# Nanobody design against the ribonuclease P protein of Nesterenkonia

The target is the protein component of Nesterenkonia ribonuclease P, the enzyme that trims the 5′ ends of precursor tRNAs.

Target sequence: MLPRDHRLTASRDFGAVMRRGARAGGSAVVVTVLFRQTEPDTERDAEPAPWRGGLIVSKAVGNAVVRHRTQRRLRHILAELMAEPGLIPEGVGVDVVVRALQQVPETSHEELLGEVRSGIRRAVKKARRHLERTDA

The binder is a 115-residue nanobody.

Starting sequence: EVQLVESGGGLVQTGDSLRLSCAASGSITVNQATAWFRQAPGKQRELVARVIFENLTTYADFAKVRFTISRDTAKQTVYLQMSSLRPEDTAVYYCAVVRSYRWYWGQGTQVTVSS

Folding the sequences together gives this model.
Amino acid sequence: MLPRDHRLTASRDFGAVMRRGARAGGSAVVVTVLFRQTEPDTERDAEPAPWRGGLIVSKAVGNAVVRHRTQRRLRHILAELMAEPGLIPEGVGVDVVVRALQQVPETSHEELLGEVRSGIRRAVKKARRHLERTDA
Amino acid sequence: EVQLVESGGGLVQTGDSLRLSCAASGSITVNQATAWFRQAPGKQRELVARVIFENLTTYADFAKVRFTISRDTAKQTVYLQMSSLRPEDTAVYYCAVVRSYRWYWGQGTQVTVSS
């Protein structure tokens, strides 16, 4: 289970990522990233906004046992990638949703980790380009 | 593990401009925010401006018009251009970088704006 401060749990927040986020797809997953602005709080120490992660595992992945296993695999992978320096931007709010495709049960751990890492990297780059293009 | 050294502070008069610089001795990427904060006597430290990626900036309301943050990741340097300075801008200005979900701070540089 992701730490509480890193869980994307509200349906409104999930919807915002899916509607406005930048997508990067692979053979096993689709990663969507949305940047979230945080405002300074004049009565509290300014703290960096944490990233938040969520998963979408539909019936297309398999039965309940297969879906539950897929959720555990992806949760573990996100926790590992959290510790990877420079992958997830820090100092801006980052909401990440990983959607499992039907190939996940047949995808090795090493391949799935690589696909999620690559998806995050590409989705962050795309999200960054969109923000920079809309200018000041 | 990252060291930040501010420079460019000093005593100036109301209406003057001043450019602060911050040299970093650690590896800072475009994926880590860098920022300027300030602390006036008897007040809490407050954000002045923050930048991440190439040029995604955020400014406190008091800074939006008069101050500009920029950085050069190749030189590992962050700048704060301040114009139309006022006595209420008097503070110690701190450079900061986000690492492992925490701000790391420099030693600060004093800016004093006289009437």

The starting site spans the target's P89–V92 loop, strand residue F35, helix residues R128 and E132, and loop residues P40, P48 and W51. Numbering runs sequentially along each chain, without an antibody scheme. All structures and outcomes here are computed, not measured. Each mutant is built on and compared with the working design, the best so far.

## 1. F53I+Y101N

Once F53I+Y101N is in the sequence, predicted affinity is far lower. In CDR2, F53 lies against target F35, P89 and R128. In CDR3, Y101 rests on target W51 and E90, with a backbone hydrogen bond to E90. The mutant has no reliable pose, perhaps because both rings give way to smaller side chains.

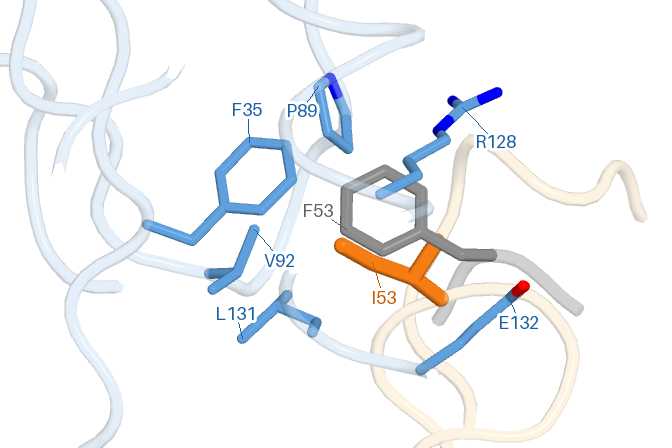
F53I near target F35, P89 and R128, with the old side chain gray, the new one orange and the target blue. Throughout, dashed lines are the polar contacts of just the one model drawn; only those that persist from model to model count as bonds in the text.

## 2. L56F+T58R

Versus the working design, L56F+T58R is predicted to bind better. In CDR2, L56 only grazes target Q37 and L131, whereas F56 settles against both and V92. T58 merely brushes target Q37, while R58 leans on it and forms a salt bridge with E39. Fuller hydrophobic contact and charge pairing may both help. Both edits enter the working design.

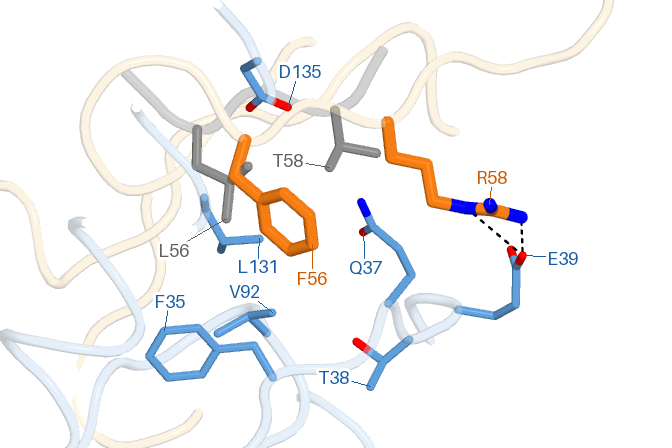
L56F+T58R among target Q37, E39, V92 and L131.

## 3. I52H+R58H+R102Y

The I52H+R58H+R102Y mutant's predicted affinity sinks far below the working design's. No dependable pose emerges. Histidine is more polar than I52, which sits on target V92, and is unlikely to preserve R58's salt bridge to target E39. R102 has little contact to lose, only skimming target D45 and A46.

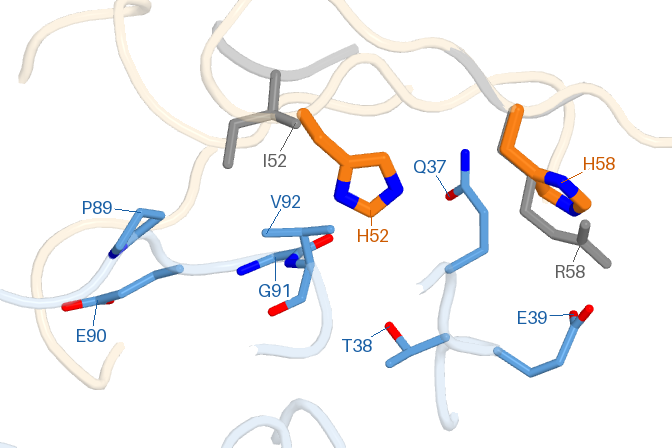
I52H+R58H laid onto the earlier pose, near target Q37, E39 and V92.

## 4. N31K+R102K

The binder is changed by N31K+R102K, and predicted binding suffers. In CDR1, N31 touches target P89 and pairs its backbone with E90's, but K31 makes no lasting contact. K102 just brushes target E47. The pose shifts and binder A33 also loses its backbone bond to target E90, so CDR1's release is a plausible cause.

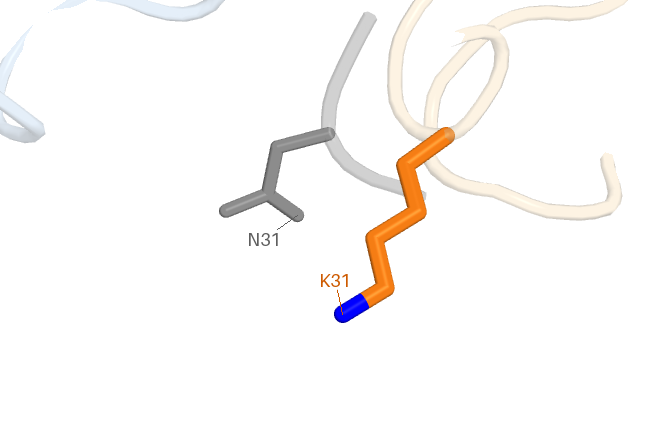
N31K with the old binder laid onto the new pose and no target residue close enough to draw.

## 5. Q32A+W103Y

The Q32A+W103Y mutant is expected to keep roughly the working design's affinity. Either residue at 32 only grazes target E90. W103 hydrogen-bonds to target D45 and E47, while Y103 lies against A46, E47 and P48, apparently an even trade. Neither edit is kept.

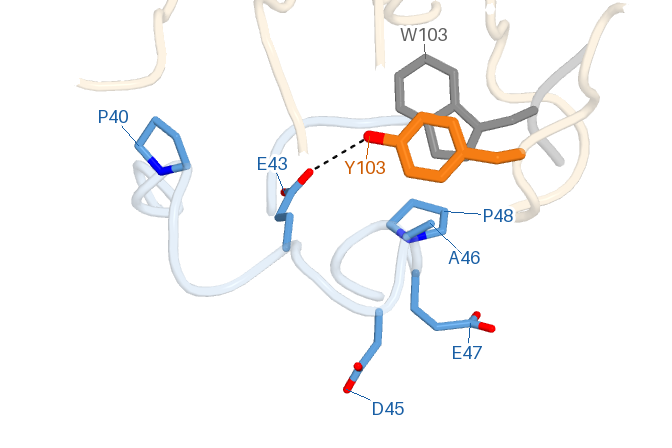
W103Y beside target D45, A46, E47 and P48.

## 6. F53W+N55F+Y101E

According to the structural model, F53W+N55F+Y101E increases binding. The pose shifts. W53 holds target F35, P89 and R128, though not F53's contacts with V92 and L131. N55 hardly reaches target D135, whereas F55 covers R128, L131 and E132. E101 gives up Y101's backbone bond to target E47 and its packing on P50 and E90. The new ring against the helix is a likely contributor, though it is not isolated. All three edits are carried forward.

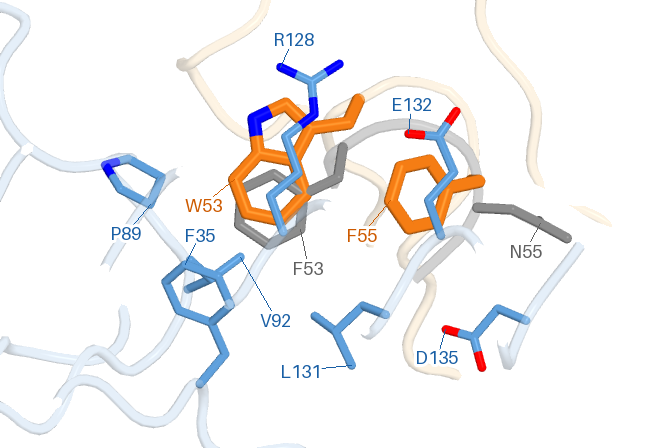
F53W+N55F against target F35, P89, R128, L131 and E132.

## 7. F55W+F56R+V98P

With F55W+F56R+V98P in place, predicted affinity is far lower. The model finds no convincing pose. Tryptophan may crowd the target helix, and arginine brings charge to where F56 meets target F35, V92 and L131. Proline may distort CDR3 where V98 rests on target P48, E90 and G91.

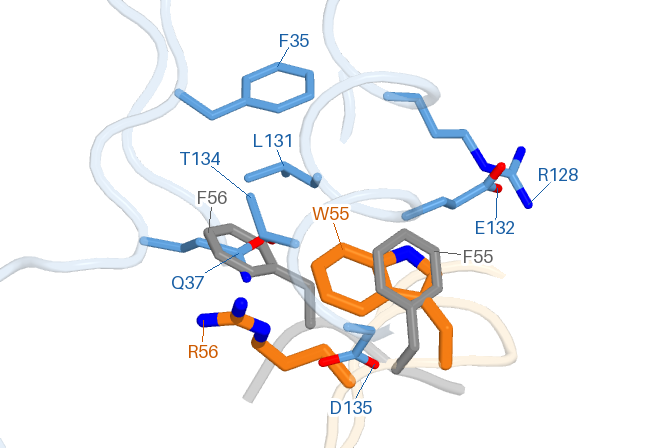
F55W+F56R near target F35, Q37, R128, L131 and E132.

## 8. W53F+V98E

Against the working design, W53F+V98E is predicted to bind far worse. The mutant has no trustworthy pose. Earlier designs dock with F53 on target F35, P89 and R128, so suspicion falls on V98E, which puts an acid where valine meets target P48, G91 and the acidic E90.

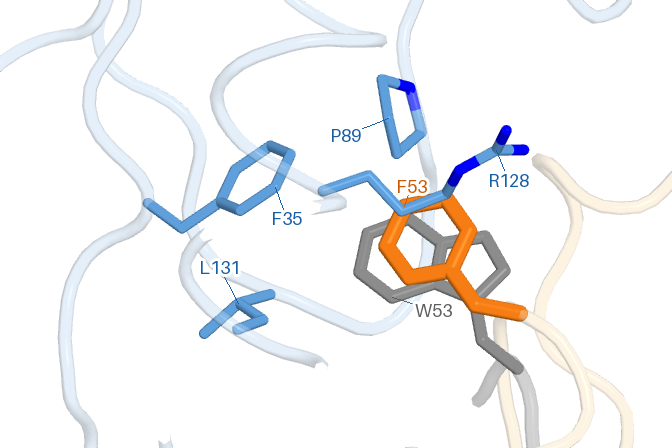
W53F beside target F35, P89, R128 and L131.

## 9. W53F+F55N+E101R

The W53F+F55N+E101R mutant's predicted affinity falls below the working design's. F53 keeps W53's partners and adds target V92 and L131, while R101 gains a backbone bond to target E90. However, N55 trades F55's helix contacts for target D135, and binder E54 sits near target E132, like charge against like. Either could offset the gains.

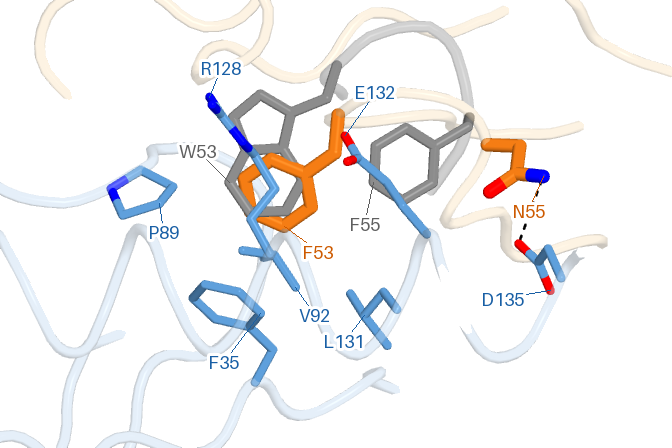
W53F+F55N near target F35, R128, L131 and D135.

## 10. F55V+S100A+W103I

The binder takes F55V+S100A+W103I, and predicted binding is severely impaired. No pose is credible. Smaller branched side chains probably cannot replace F55 on the target helix and W103 on target E47 and P48. S100 has only marginal contact with target E90.

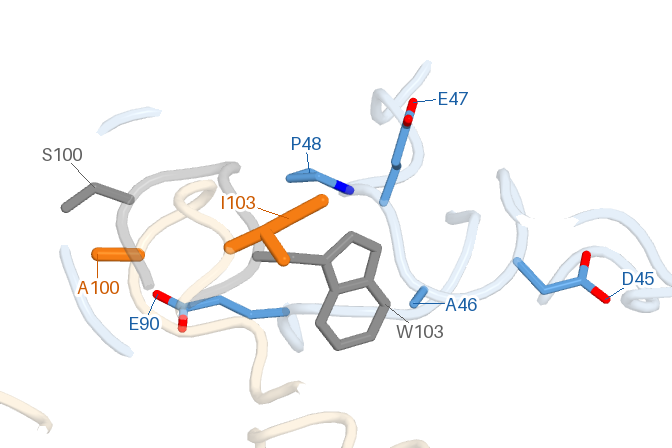
S100A+W103I near target E47, P48 and E90.

## 11. W53F+F55N

The W53F+F55N mutant is expected to lose affinity. F53 still meets target F35, P89 and R128, but N55 leaves R128, L131 and E132 and scarcely reaches D135. Because E101 stays, this shows that the W53/F55 pair matters, without separating the two.

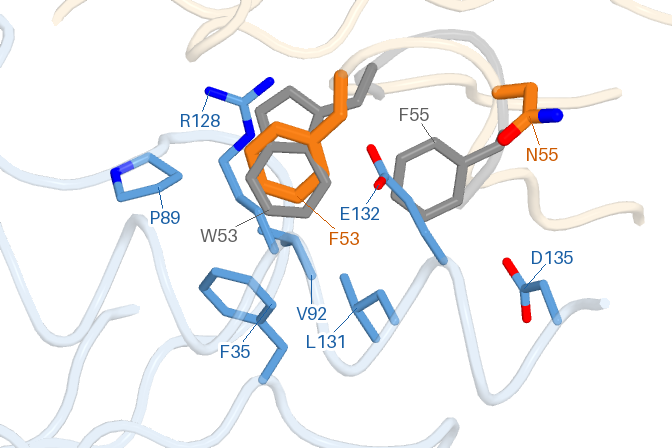
W53F+F55N beside target F35, P89, R128, L131 and E132.

## 12. F55I+F56L+R58K

In the model, F55I+F56L+R58K decreases binding. Of F55's partners, I55 keeps only target E132, and L56 holds target V92 and L131 but loses F35 and Q37. K58 leaves target E39 for T38, P40 and a salt bridge with D45. These new contacts seem not to make up for the missing rings.

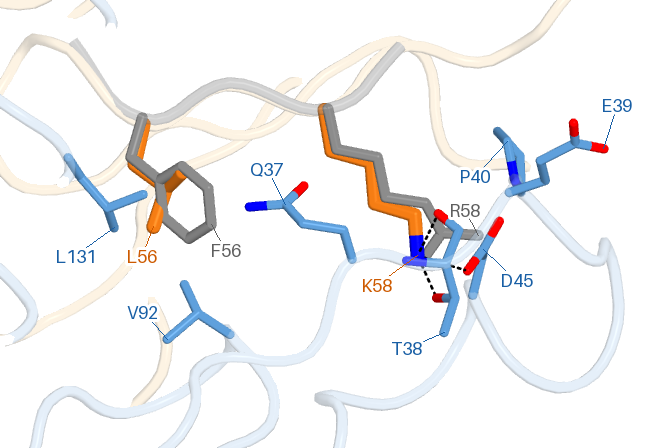
F56L+R58K among target T38, P40, D45, V92 and L131.

## 13. F55Y+F56L+E101V

Once F55Y+F56L+E101V is introduced, predicted affinity is much lower. Y55 hydrogen-bonds to target E132 but leaves R128 and L131. L56 retains only target L131, and V101, like E101, is barely engaged. Thinner coverage of the hydrophobic patch may explain the drop.

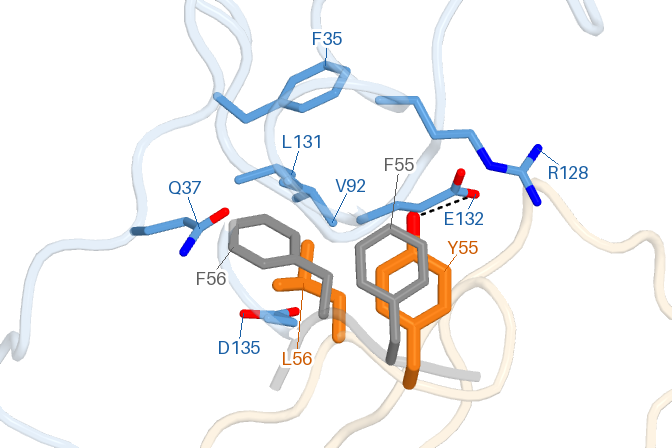
F55Y+F56L near target F35, V92, L131 and E132.

## 14. F55Y+F56L+R58V

Compared with the working design, F55Y+F56L+R58V is predicted to bind worse. Y55 again bonds to target E132 and loses R128 and L131. L56 moves to target T38, and V58 only skims E39 and its neighbors. The contacts do not explain why the loss is milder than in mutant 13.

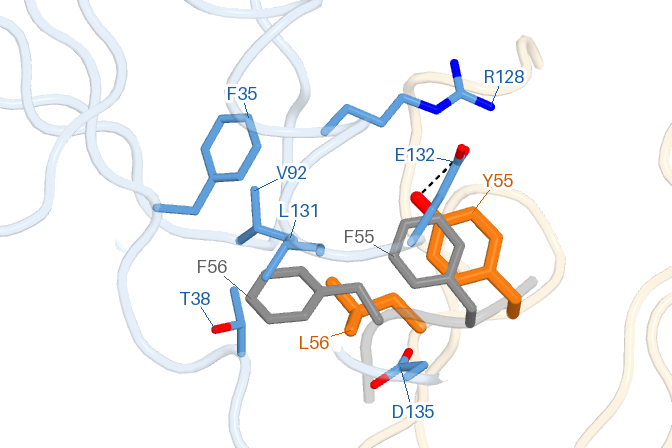
F55Y+F56L near target T38, R128, L131 and E132.

## 15. F55L+R58F+V98I

The F55L+R58F+V98I mutant's predicted affinity drops far below the working design's. L55 keeps only glancing contact with the target helix, and F58 abandons target E39, just brushing T38. I98 preserves valine's contacts with target P48, E90 and G91, although binder W103 loses target E47. The CDR2 losses look the likelier cause.

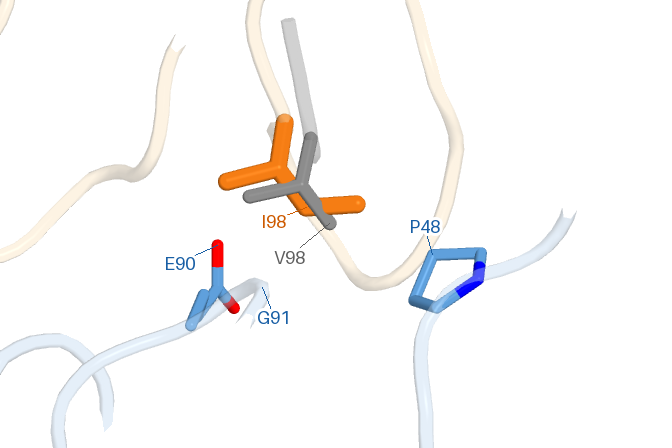
V98I against target P48, E90 and G91.

## 16. N31G+E101Y

The binder receives N31G+E101Y, and predicted binding weakens. G31 keeps the backbone bond to target E90. Unlike the loosely held E101, Y101 lies on target W51, I88 and E90 and hydrogen-bonds to M82 and E90. Binder I52 loses target P89 and binder V98 loses target G91, but the contacts give no clear reason for the decline.

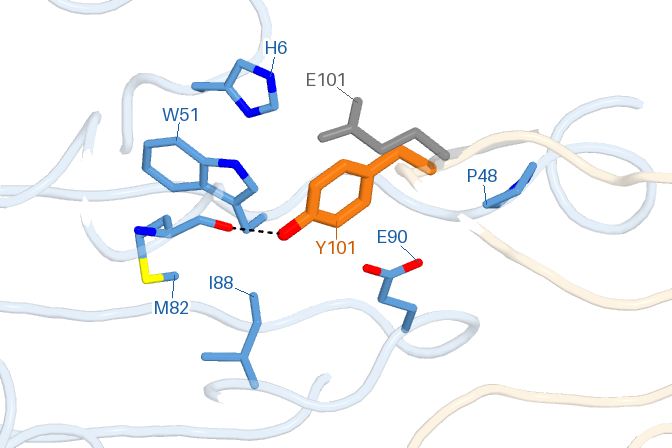
E101Y among target W51, M82, I88 and E90.

## 17. N31T+W53E+F56Y

The N31T+W53E+F56Y mutant is expected to lose much of its affinity. It yields no reliable pose. Glutamate removes the ring lying on target F35, P89 and R128, and tyrosine adds a hydroxyl near target V92 and L131. Both could disrupt hydrophobic packing, while the effect of T31 on the backbone bond to target E90 is unknown.

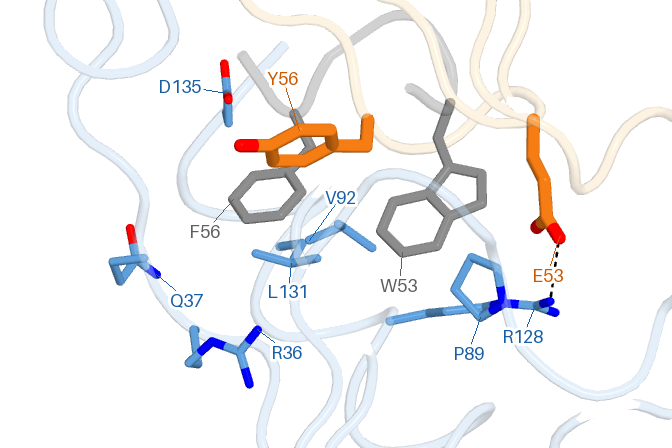
W53E+F56Y near target P89, V92, R128 and L131.

## The final design

The best design is mutant 6, carrying F53W+N55F+L56F+T58R+Y101E. It is predicted to bind far better than the start, with moderate confidence in its interface.

Final sequence: EVQLVESGGGLVQTGDSLRLSCAASGSITVNQATAWFRQAPGKQRELVARVIWEFFTRYADFAKVRFTISRDTAKQTVYLQMSSLRPEDTAVYYCAVVRSERWYWGQGTQVTVSS

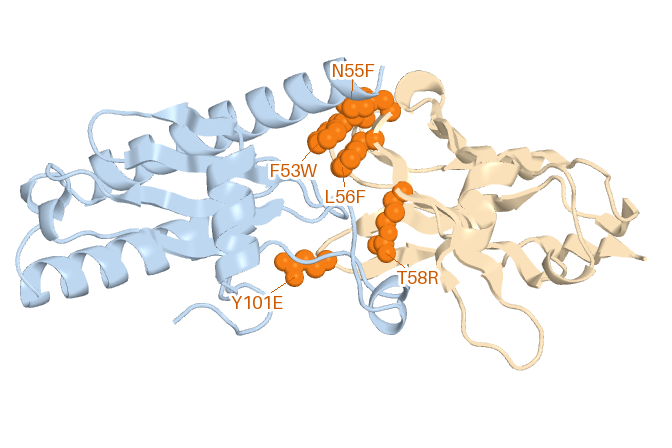
The final complex, with the target pale blue, the binder pale orange and side chains that differ from the start as orange spheres.

## What this target wants

The predictions favor an aromatic CDR2, with W53, F55 and F56 covering target F35, P89, V92, L131 and the aliphatic parts of R128 and E132. Hydrophobic I52 adjoins them on target P89 and V92, and R58 offers a long, positive side chain to target E39.

They also favor keeping the backbones of binder N31 and A33 bonded to target E90, a compact hydrophobic residue at 98 against target P48 and G91, and an aromatic at 103 on target E47 and P48. Extra contacts from binder position 101 bring no evident benefit.

The changes to avoid are smaller or more polar residues at 53, 55 and 56, acid or proline at 98, and lysine at 31. Every mutant combines edits, so these preferences remain inferences about each position.